# Fitting a nanobody to a charged, helical site on a DUF1488 protein

A surface that mixes charged and nonpolar side chains poses a chemical problem: a binder must cover the greasy parts without stripping water from charges that it cannot pair. A nanobody faced such a site on a DUF1488 family protein from Pigmentiphaga litoralis. The structures and binding effects described here, however reasonable they look, were computed and not measured.

Target sequence: MTFDVTARPDAEGVSFRMHFPDGPGDARVTALVLKEYFGASGSPDTLLEAYRANFRAIHAVAQQKALRGGQAGVTVETGDLKEWEIKGAAGVD

Starting nanobody: QVQLQESGGGLVQAGGSLRLSCAASGNISSIRFTGWYRQAPGKEREFVAAIFSDGDIKYADSVKGRFTISRDNAKNTVYLQMNSLKPEDTAVYYCASNFQKYWGQGTQVTVSS

Backbone model:
């Protein structure tokens, strides 16, 4: 059982911690991604609900971005979802 | 649900051209992306070209300058114009949508030398 109790919403997205191959680290997903891809309506509570319902897909995208960019503090943005659409993602539907 | 149907494949000599079509039906308002992929015998399926609902377009390096993707929203159809075809373009071509959740059945393209 995995609860993301560290997730914190604000007007611009949800910040959270996740496991990367090199260990735990910080990540964020934008409000735009949550609204456009994951059904959020815009308030922080709905952003958090959308994150919690879809965190496996969001973590998968974040992990891939970290491997490609080598950056700490990964933010999942709309462009990352476009890349994921090209490559395909199990469980994103 | 979305259904995709490819057409336009066939046999063509090297240097020739073909235009593939990917017709969409069903819940077409849910489509964010349409991509073309191809798979040659004994090889992994590879990305060819994609068009997103906002009009953004991407190509694989191997087809840039030779292939052009376009969309006709009135017909719910995405086209892949393939020019200057080479034998290595021989493959079954598939269209896919929405994170590769929906696929067509494929259309064979064979380029003879």
């Amino acid at each position: 059982m995995t609860f993301d109790v560290t997730a914190r919403p604000d007007a611009e997205g949800v910040s959270f911690r996740m496991h990367f191959p090199d260990g735990p680290g910080d990540a964020r997903v934008t409000a735009l991604v949550l609204k456009e891809y994951f059904g959020a309506s815009g308030s922080p509570d709905t952003l958090l609900e959308a994150y919690r319902a879809n965190f496996r897909a969001i973590h998968a995208v974040a992990q891939q971005k970290a491997l490609r960019g080598g950056q700490a503090g990964v933010t999942v943005e709309t462009g990352d979802l476009k890349e994921w659409e090209i490559k395909g993602a199990a469980g994103v539907d | 649900q979305v259904q995709l149907q490819e057409s336009g494949g066939g046999l063509v000599q090297a240097g020739g051209s073909l235009r593939l079509s990917c017709a969409a039906s069903g819940n077409i308002s849910s489509i964010r992306f349409t991509g073309w992929y191809r798979q040659a015998p004994g090889k992994e399926r590879e990305f060819v070209a994609a068009i997103f609902s906002d009009g953004d377009i991407k190509y694989a390096d191997s087809v840039k300058g030779r292939f052009t993707i376009s969309r006709d929203n009135a017909k719910n159809t995405v086209y892949l114009q393939m020019n200057s075809l080479k034998p290595e373009d021989t493959a079954v071509y598939y269209c896919a949508s929405n994170f590769q959740k929906y696929w067509g059945q494929g259309t064979q393209v064979t380029v003879s030398s």

Residues are numbered sequentially along each chain, not by an antibody scheme. The target's site comprised the helical stretches Glu36 to Phe38 and Lys82 to Lys87, plus loop residues out to Asp93. Each candidate was made from, and compared with, the parent sequence, meaning the best design up to that point.

## CDR2 and CDR1 against the helices

The first candidate carried Ser53Ile, at a CDR2 serine with no steady target contact. It ranked about level with the parent sequence and was not kept. The isoleucine rested against target Tyr37, but that contact brought no evident benefit in this setting.

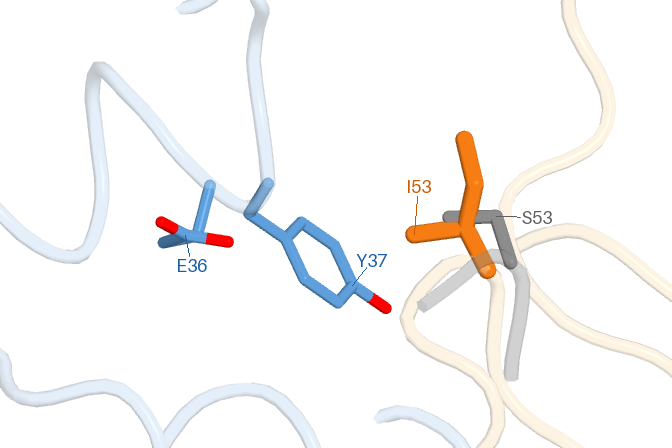
Ser53Ile near target Glu36 and Tyr37, with the old binder overlaid on the new pose, the old side chain gray, the new one orange and target residues blue. These views use one predicted model apiece and draw its polar contacts as dashes; the text goes by what most predictions agree on, which may be fewer bonds.

Asp54Asn/Lys58Glu changed an aspartate that formed a salt bridge with target Lys82 and a lysine that lay against target Ile86. Predicted affinity was higher, and both changes were carried forward. Asn54 hydrogen-bonded to target Glu36 and Tyr37, while Glu58 paired with Lys82 and still touched Ile86. Binder Arg32 also gained a salt bridge to target Glu85. Removing like charges near Glu36 and Lys82 may have helped, though neither change could be credited alone.

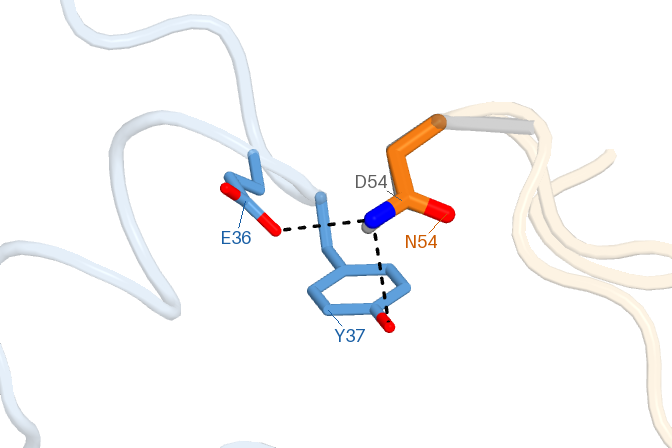
Asp54Asn beside target Glu36 and Tyr37, with the old binder overlaid on the new pose.

In CDR1, Arg32Val replaced the arginine that now touched target Phe38 and paired with Glu85. The candidate ranked far lower. It could not be placed reliably on the target, plausibly because a short, neutral valine offers neither the reach nor the charge to engage Glu85.

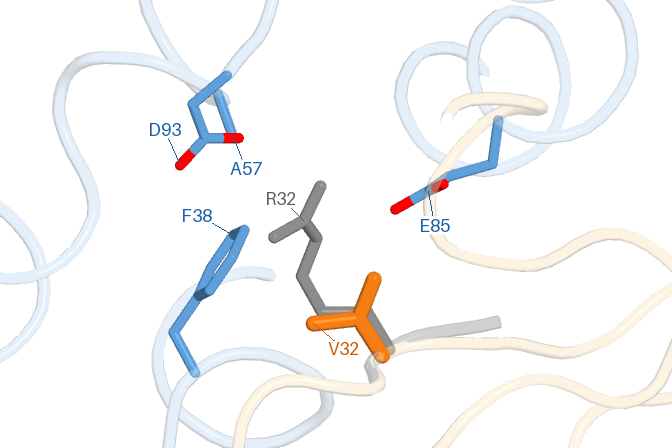
Arg32Val overlaid on the earlier pose, near target Phe38 and Glu85.

## CDR3 and CDR2 along the Lys82 helix

Phe99Ala altered a CDR3 residue that contacted target Ala57, Val61, Trp84, Glu85, Ala89 and Val92. The change was predicted to stabilize the complex and entered the parent sequence. Ala99 kept only the Trp84 contact and a backbone hydrogen bond to Glu85, but binder Arg32 now settled against both of those residues. The bulky ring, for all its contacts, may have obstructed a closer fit.

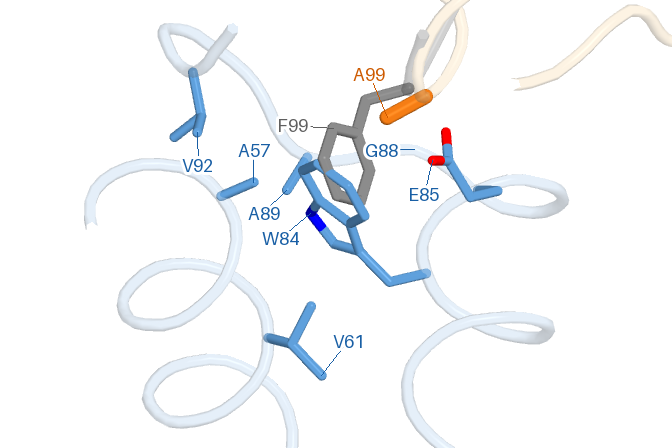
Phe99Ala among target Ala57, Val61, Trp84, Glu85 and Val92.

The ring exchanged in Phe52Ile lay against target Tyr37, Lys82, Glu85 and Ile86. This candidate ranked lower. Isoleucine reached only Tyr37, and binder Asp56 lost its hydrogen bond to that tyrosine and sat near the like charge of target Glu36. A broad, flat ring seemed better able to span the two helical stretches.

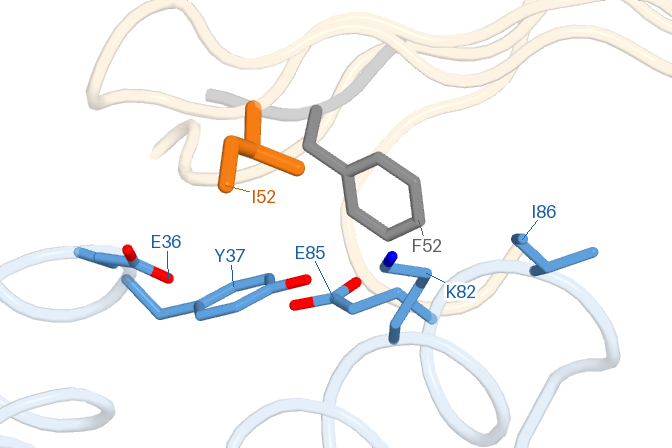
Phe52Ile with target Tyr37, Lys82, Glu85 and Ile86.

Glu58Trp put a large aromatic group where glutamate had paired with target Lys82 and touched Ile86. Predicted affinity was much lower. Tryptophan preserved the Ile86 contact but not the salt bridge, suggesting that charge mattered more here than nonpolar surface.

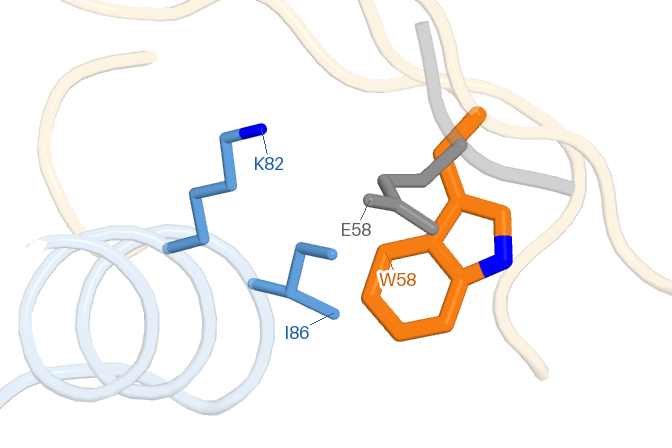
Glu58Trp beside target Lys82 and Ile86.

Ala99Thr enlarged the alanine that touched target Trp84 and bonded through its backbone to Glu85. The change was predicted to destabilize the complex. Threonine kept both interactions and added packing against target Glu85 and Gly88, while binder Asp56 came close to target Glu36. As with phenylalanine, extra contacts did not pay, probably because a small side chain let the surrounding interface seat better.

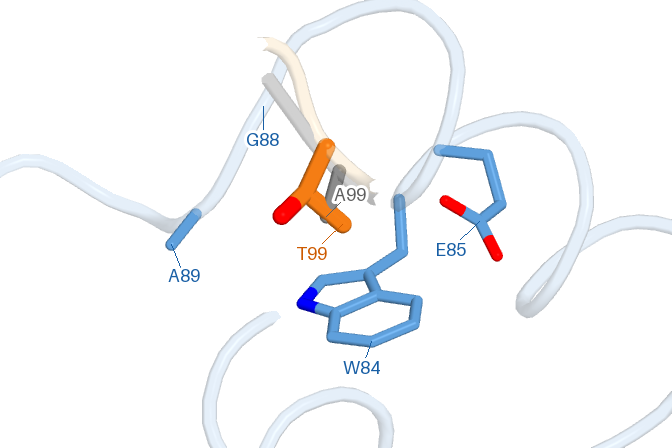
Ala99Thr near target Trp84, Glu85 and Gly88.

Glu58Tyr/Asn98Leu replaced the glutamate paired with target Lys82, along with an asparagine that only grazed target Glu85. The pair ranked far below the parent sequence. Tyr58 hydrogen-bonded to Lys82 and lay against it, Leu98 remained marginal, and binder Arg32 lost its packing against Trp84 and Glu85. A neutral hydrogen bond was probably a poor substitute for the salt bridge, although the leucine may have contributed.

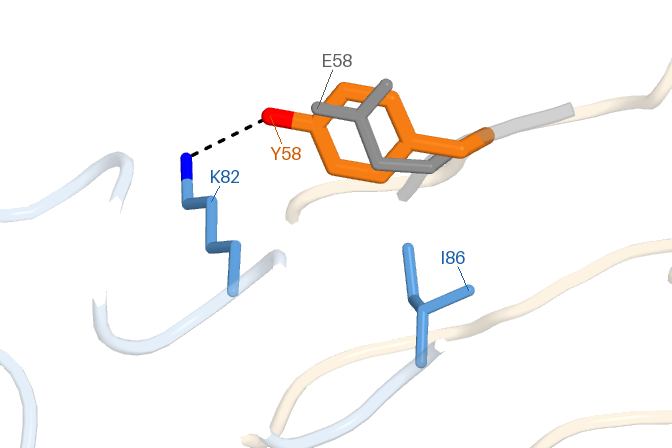
Glu58Tyr beside target Lys82 and Ile86.

## Between target Tyr37 and Glu85

Arg32Gln/Phe52Tyr changed two neighbors of target Glu85: the arginine that paired with it and leaned on Trp84, and the ring that spanned the helices. Predicted affinity was far lower. No dependable bound arrangement emerged. Loss of the positive charge would fit the valine result, but the effect of the added tyrosine hydroxyl could not be separated from it.

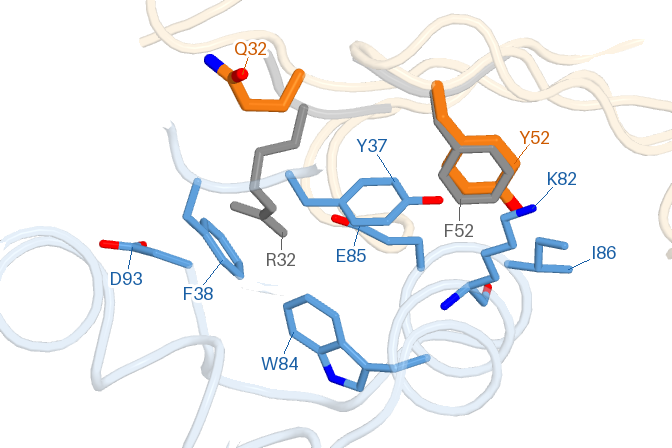
Arg32Gln/Phe52Tyr overlaid on the earlier pose, with target Tyr37, Lys82, Trp84 and Glu85.

Arg32Lys substituted another positive side chain for the arginine at target Trp84 and Glu85. It ranked lower. Lysine merely brushed target Tyr37 and Glu85, with no salt bridge. Charge alone was apparently insufficient: arginine is longer, and its flat guanidinium group can pack against neighbors while bonding to a carboxylate.

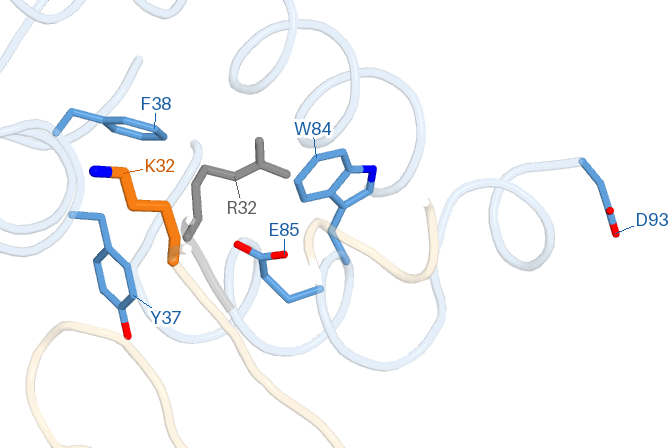
Arg32Lys near target Tyr37, Trp84 and Glu85.

In Arg32Ile/Ser53Gly, the same arginine was changed together with a serine that lightly touched target Tyr37. The combination was predicted to destabilize the complex greatly. Ile32 lay against target Glu36, Tyr37 and Phe38 instead of Trp84 and Glu85, and Gly53 hardly reached Glu36. The missing salt bridge was again a likely cause, though glycine may also have loosened CDR2.

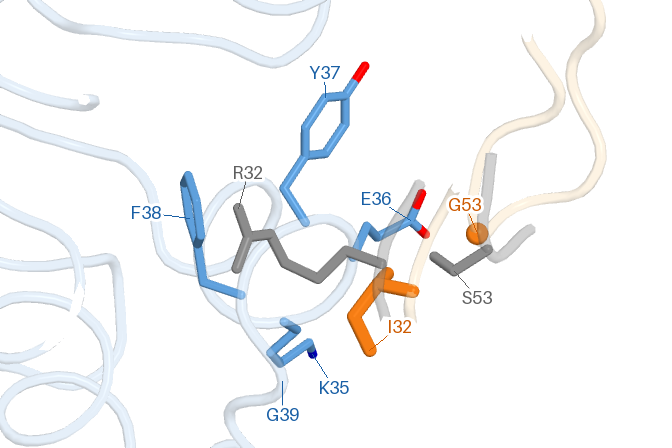
Arg32Ile/Ser53Gly near target Glu36, Tyr37 and Phe38, with the old binder overlaid on the new pose.

Asn54Leu exchanged an amide that hydrogen-bonded to target Glu36 and touched Tyr37 for a hydrocarbon of similar size. Predicted affinity was lower. Leucine contacted both residues but could not donate a side-chain hydrogen bond, so it may have covered the carboxylate without compensating for displaced water.

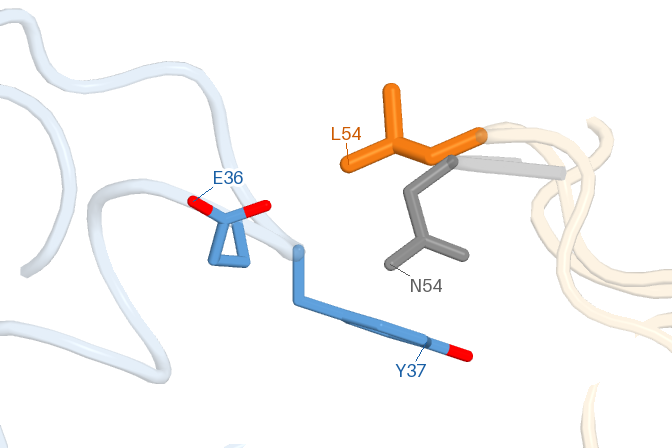
Asn54Leu beside target Glu36 and Tyr37.

Phe33His altered the CDR1 ring that rested on target Glu85 and Ile86. This candidate ranked much lower, and its position on the target was uncertain. With no new contacts to inspect, one could only infer that the smaller, more polar histidine was a poor partner for Ile86.

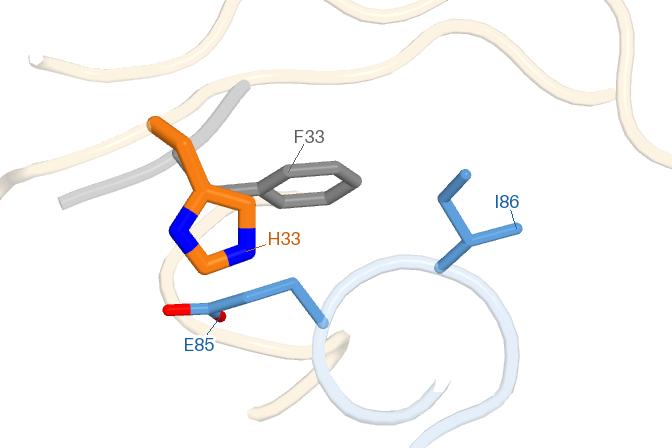
Phe33His overlaid on the earlier pose, with target Glu85 and Ile86.

Ser53Ile was then made in the parent sequence carrying Asn54, Glu58 and Ala99, where the serine just grazed target Tyr37. It ranked higher and was carried forward. Isoleucine packed against Tyr37, as it had when the same change made no difference. The contacts did not explain the contrast, though the intervening changes may have positioned the loop to profit from this packing.

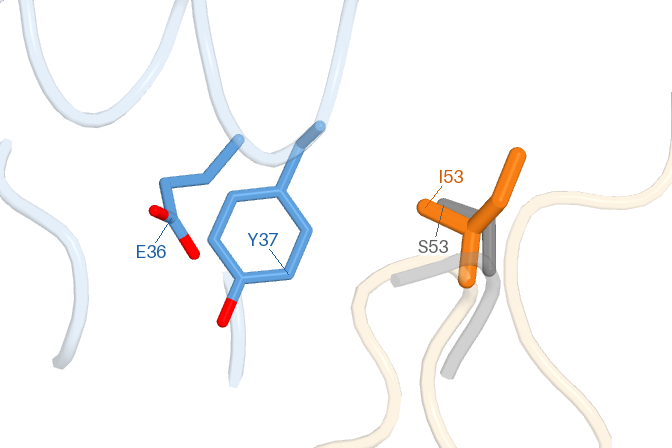
Ser53Ile beside target Glu36 and Tyr37.

Phe52Ile/Asp56Val replaced the helix-spanning ring and an aspartate that paired with target Lys82 and hydrogen-bonded to target Tyr37. Predicted affinity was far lower. Ile52 touched only Tyr37, Val56 lay against target Glu36, and binder Asn54 lost its hydrogen bond to Glu36. The drop exceeded that for Phe52Ile alone, suggesting a role for the aspartate, although the parent sequences differed.

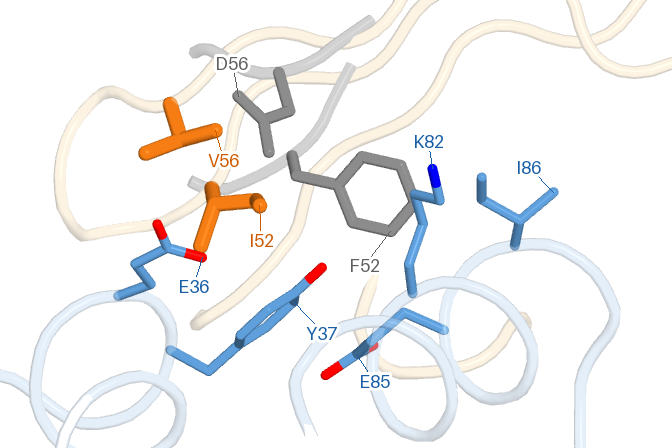
Phe52Ile/Asp56Val with target Glu36, Tyr37, Lys82 and Ile86.

## The target's terminal loop and the Glu36 edge

Lys101Leu changed a CDR3 lysine that formed a salt bridge with target Asp93. The ranking was essentially unchanged, and the parent sequence stayed. Leucine made no lasting contact, so the bridge seemed to be worth little, as is common for ion pairs exposed to water.

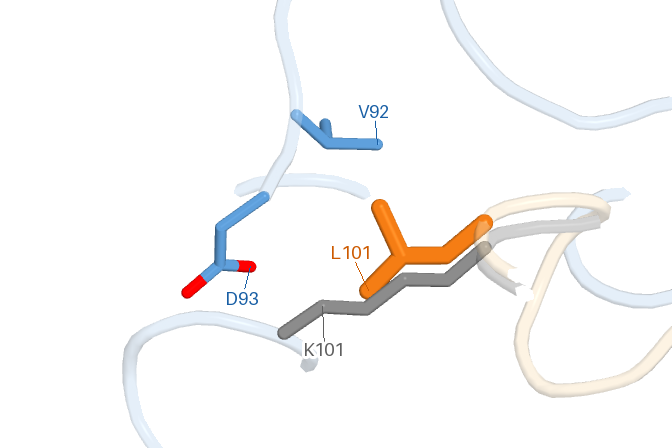
Lys101Leu near target Val92 and Asp93.

Gln100Leu/Lys101Asp reversed that lysine's charge and replaced a glutamine that hydrogen-bonded to the backbone of target Ile86 and Lys87. Predicted affinity was about the same, and neither change was kept. Leu100 retained the glutamine's packing against target Lys87 and Gly88, while Asp101 had no steady partner. This edge appeared tolerant of quite different chemistry.

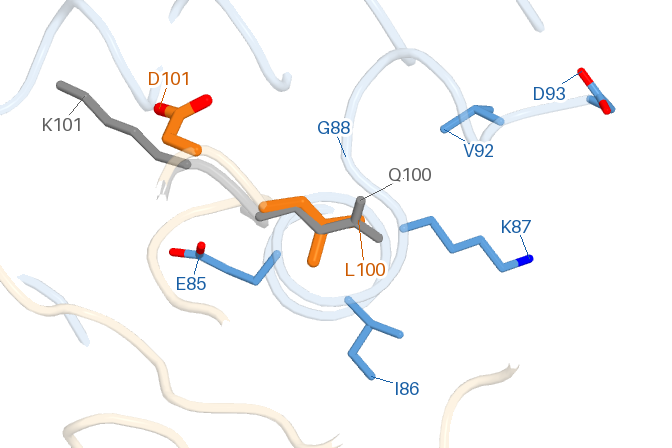
Gln100Leu/Lys101Asp with target Ile86, Lys87, Gly88 and Asp93.

Gln100Leu alone replaced the backbone-bonding glutamine while leaving binder Lys101 in place. It ranked alongside the parent sequence and was not adopted. Leucine again lay against target Lys87 and Gly88. The lost hydrogen bonds may have offered little advantage over bonds to water.

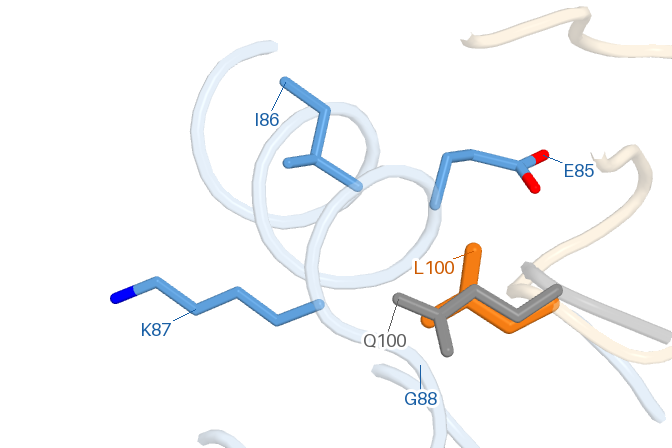
Gln100Leu beside target Ile86, Lys87 and Gly88.

Ile53Asp/Asn54Glu changed the isoleucine resting on target Tyr37 and the asparagine bonded to target Glu36 and Tyr37. The pair was predicted to destabilize the complex severely. No trustworthy placement was found. Two new carboxylates near Glu36 would be expected to repel it, and lost packing may have added to the cost.

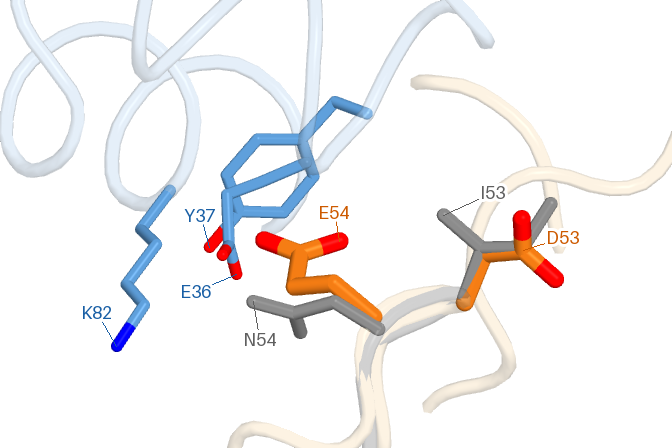
Ile53Asp/Asn54Glu overlaid on the earlier pose, near target Glu36, Tyr37 and Lys82.

## The whole interface

The best design overall carried Ser53Ile/Asp54Asn/Lys58Glu/Phe99Ala. It ranked far higher than the starting nanobody, and its interface was predicted with moderate confidence.

Final nanobody: QVQLQESGGGLVQAGGSLRLSCAASGNISSIRFTGWYRQAPGKEREFVAAIFINGDIEYADSVKGRFTISRDNAKNTVYLQMNSLKPEDTAVYYCASNAQKYWGQGTQVTVSS

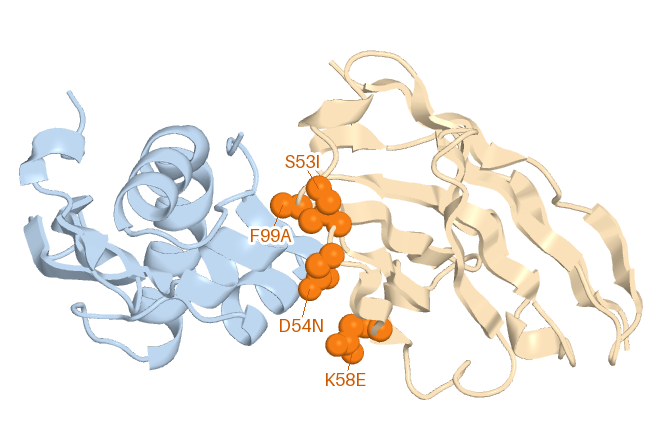
The final complex, with the target pale blue, the binder pale orange and side chains that differ from the start as orange spheres.

The predictions favored a binder that gripped both helical stretches with aromatic rings flanked by matched charges. On the binder, that meant arginine at 32 for target Glu85 and Trp84, phenylalanines at 33 and 52 over target Ile86, and acidic side chains at 58 and probably 56 for target Lys82. Facing target Glu36 and Tyr37, they favored a neutral hydrogen-bonding asparagine at 54 and, once the other changes were present, a nonpolar isoleucine at 53. Position 99 did best with a small alanine. The binder's own framework Tyr37 and Phe47 also contacted Ile86 but were never varied, whereas positions 100 and 101 tolerated the substitutions tried.

The predictions disfavored replacing binder Arg32, even with lysine, giving up either central phenylalanine, putting a neutral aromatic at 58 or adding bulk at 99. They also went against leucine at 54 and a pair of acids facing target Glu36.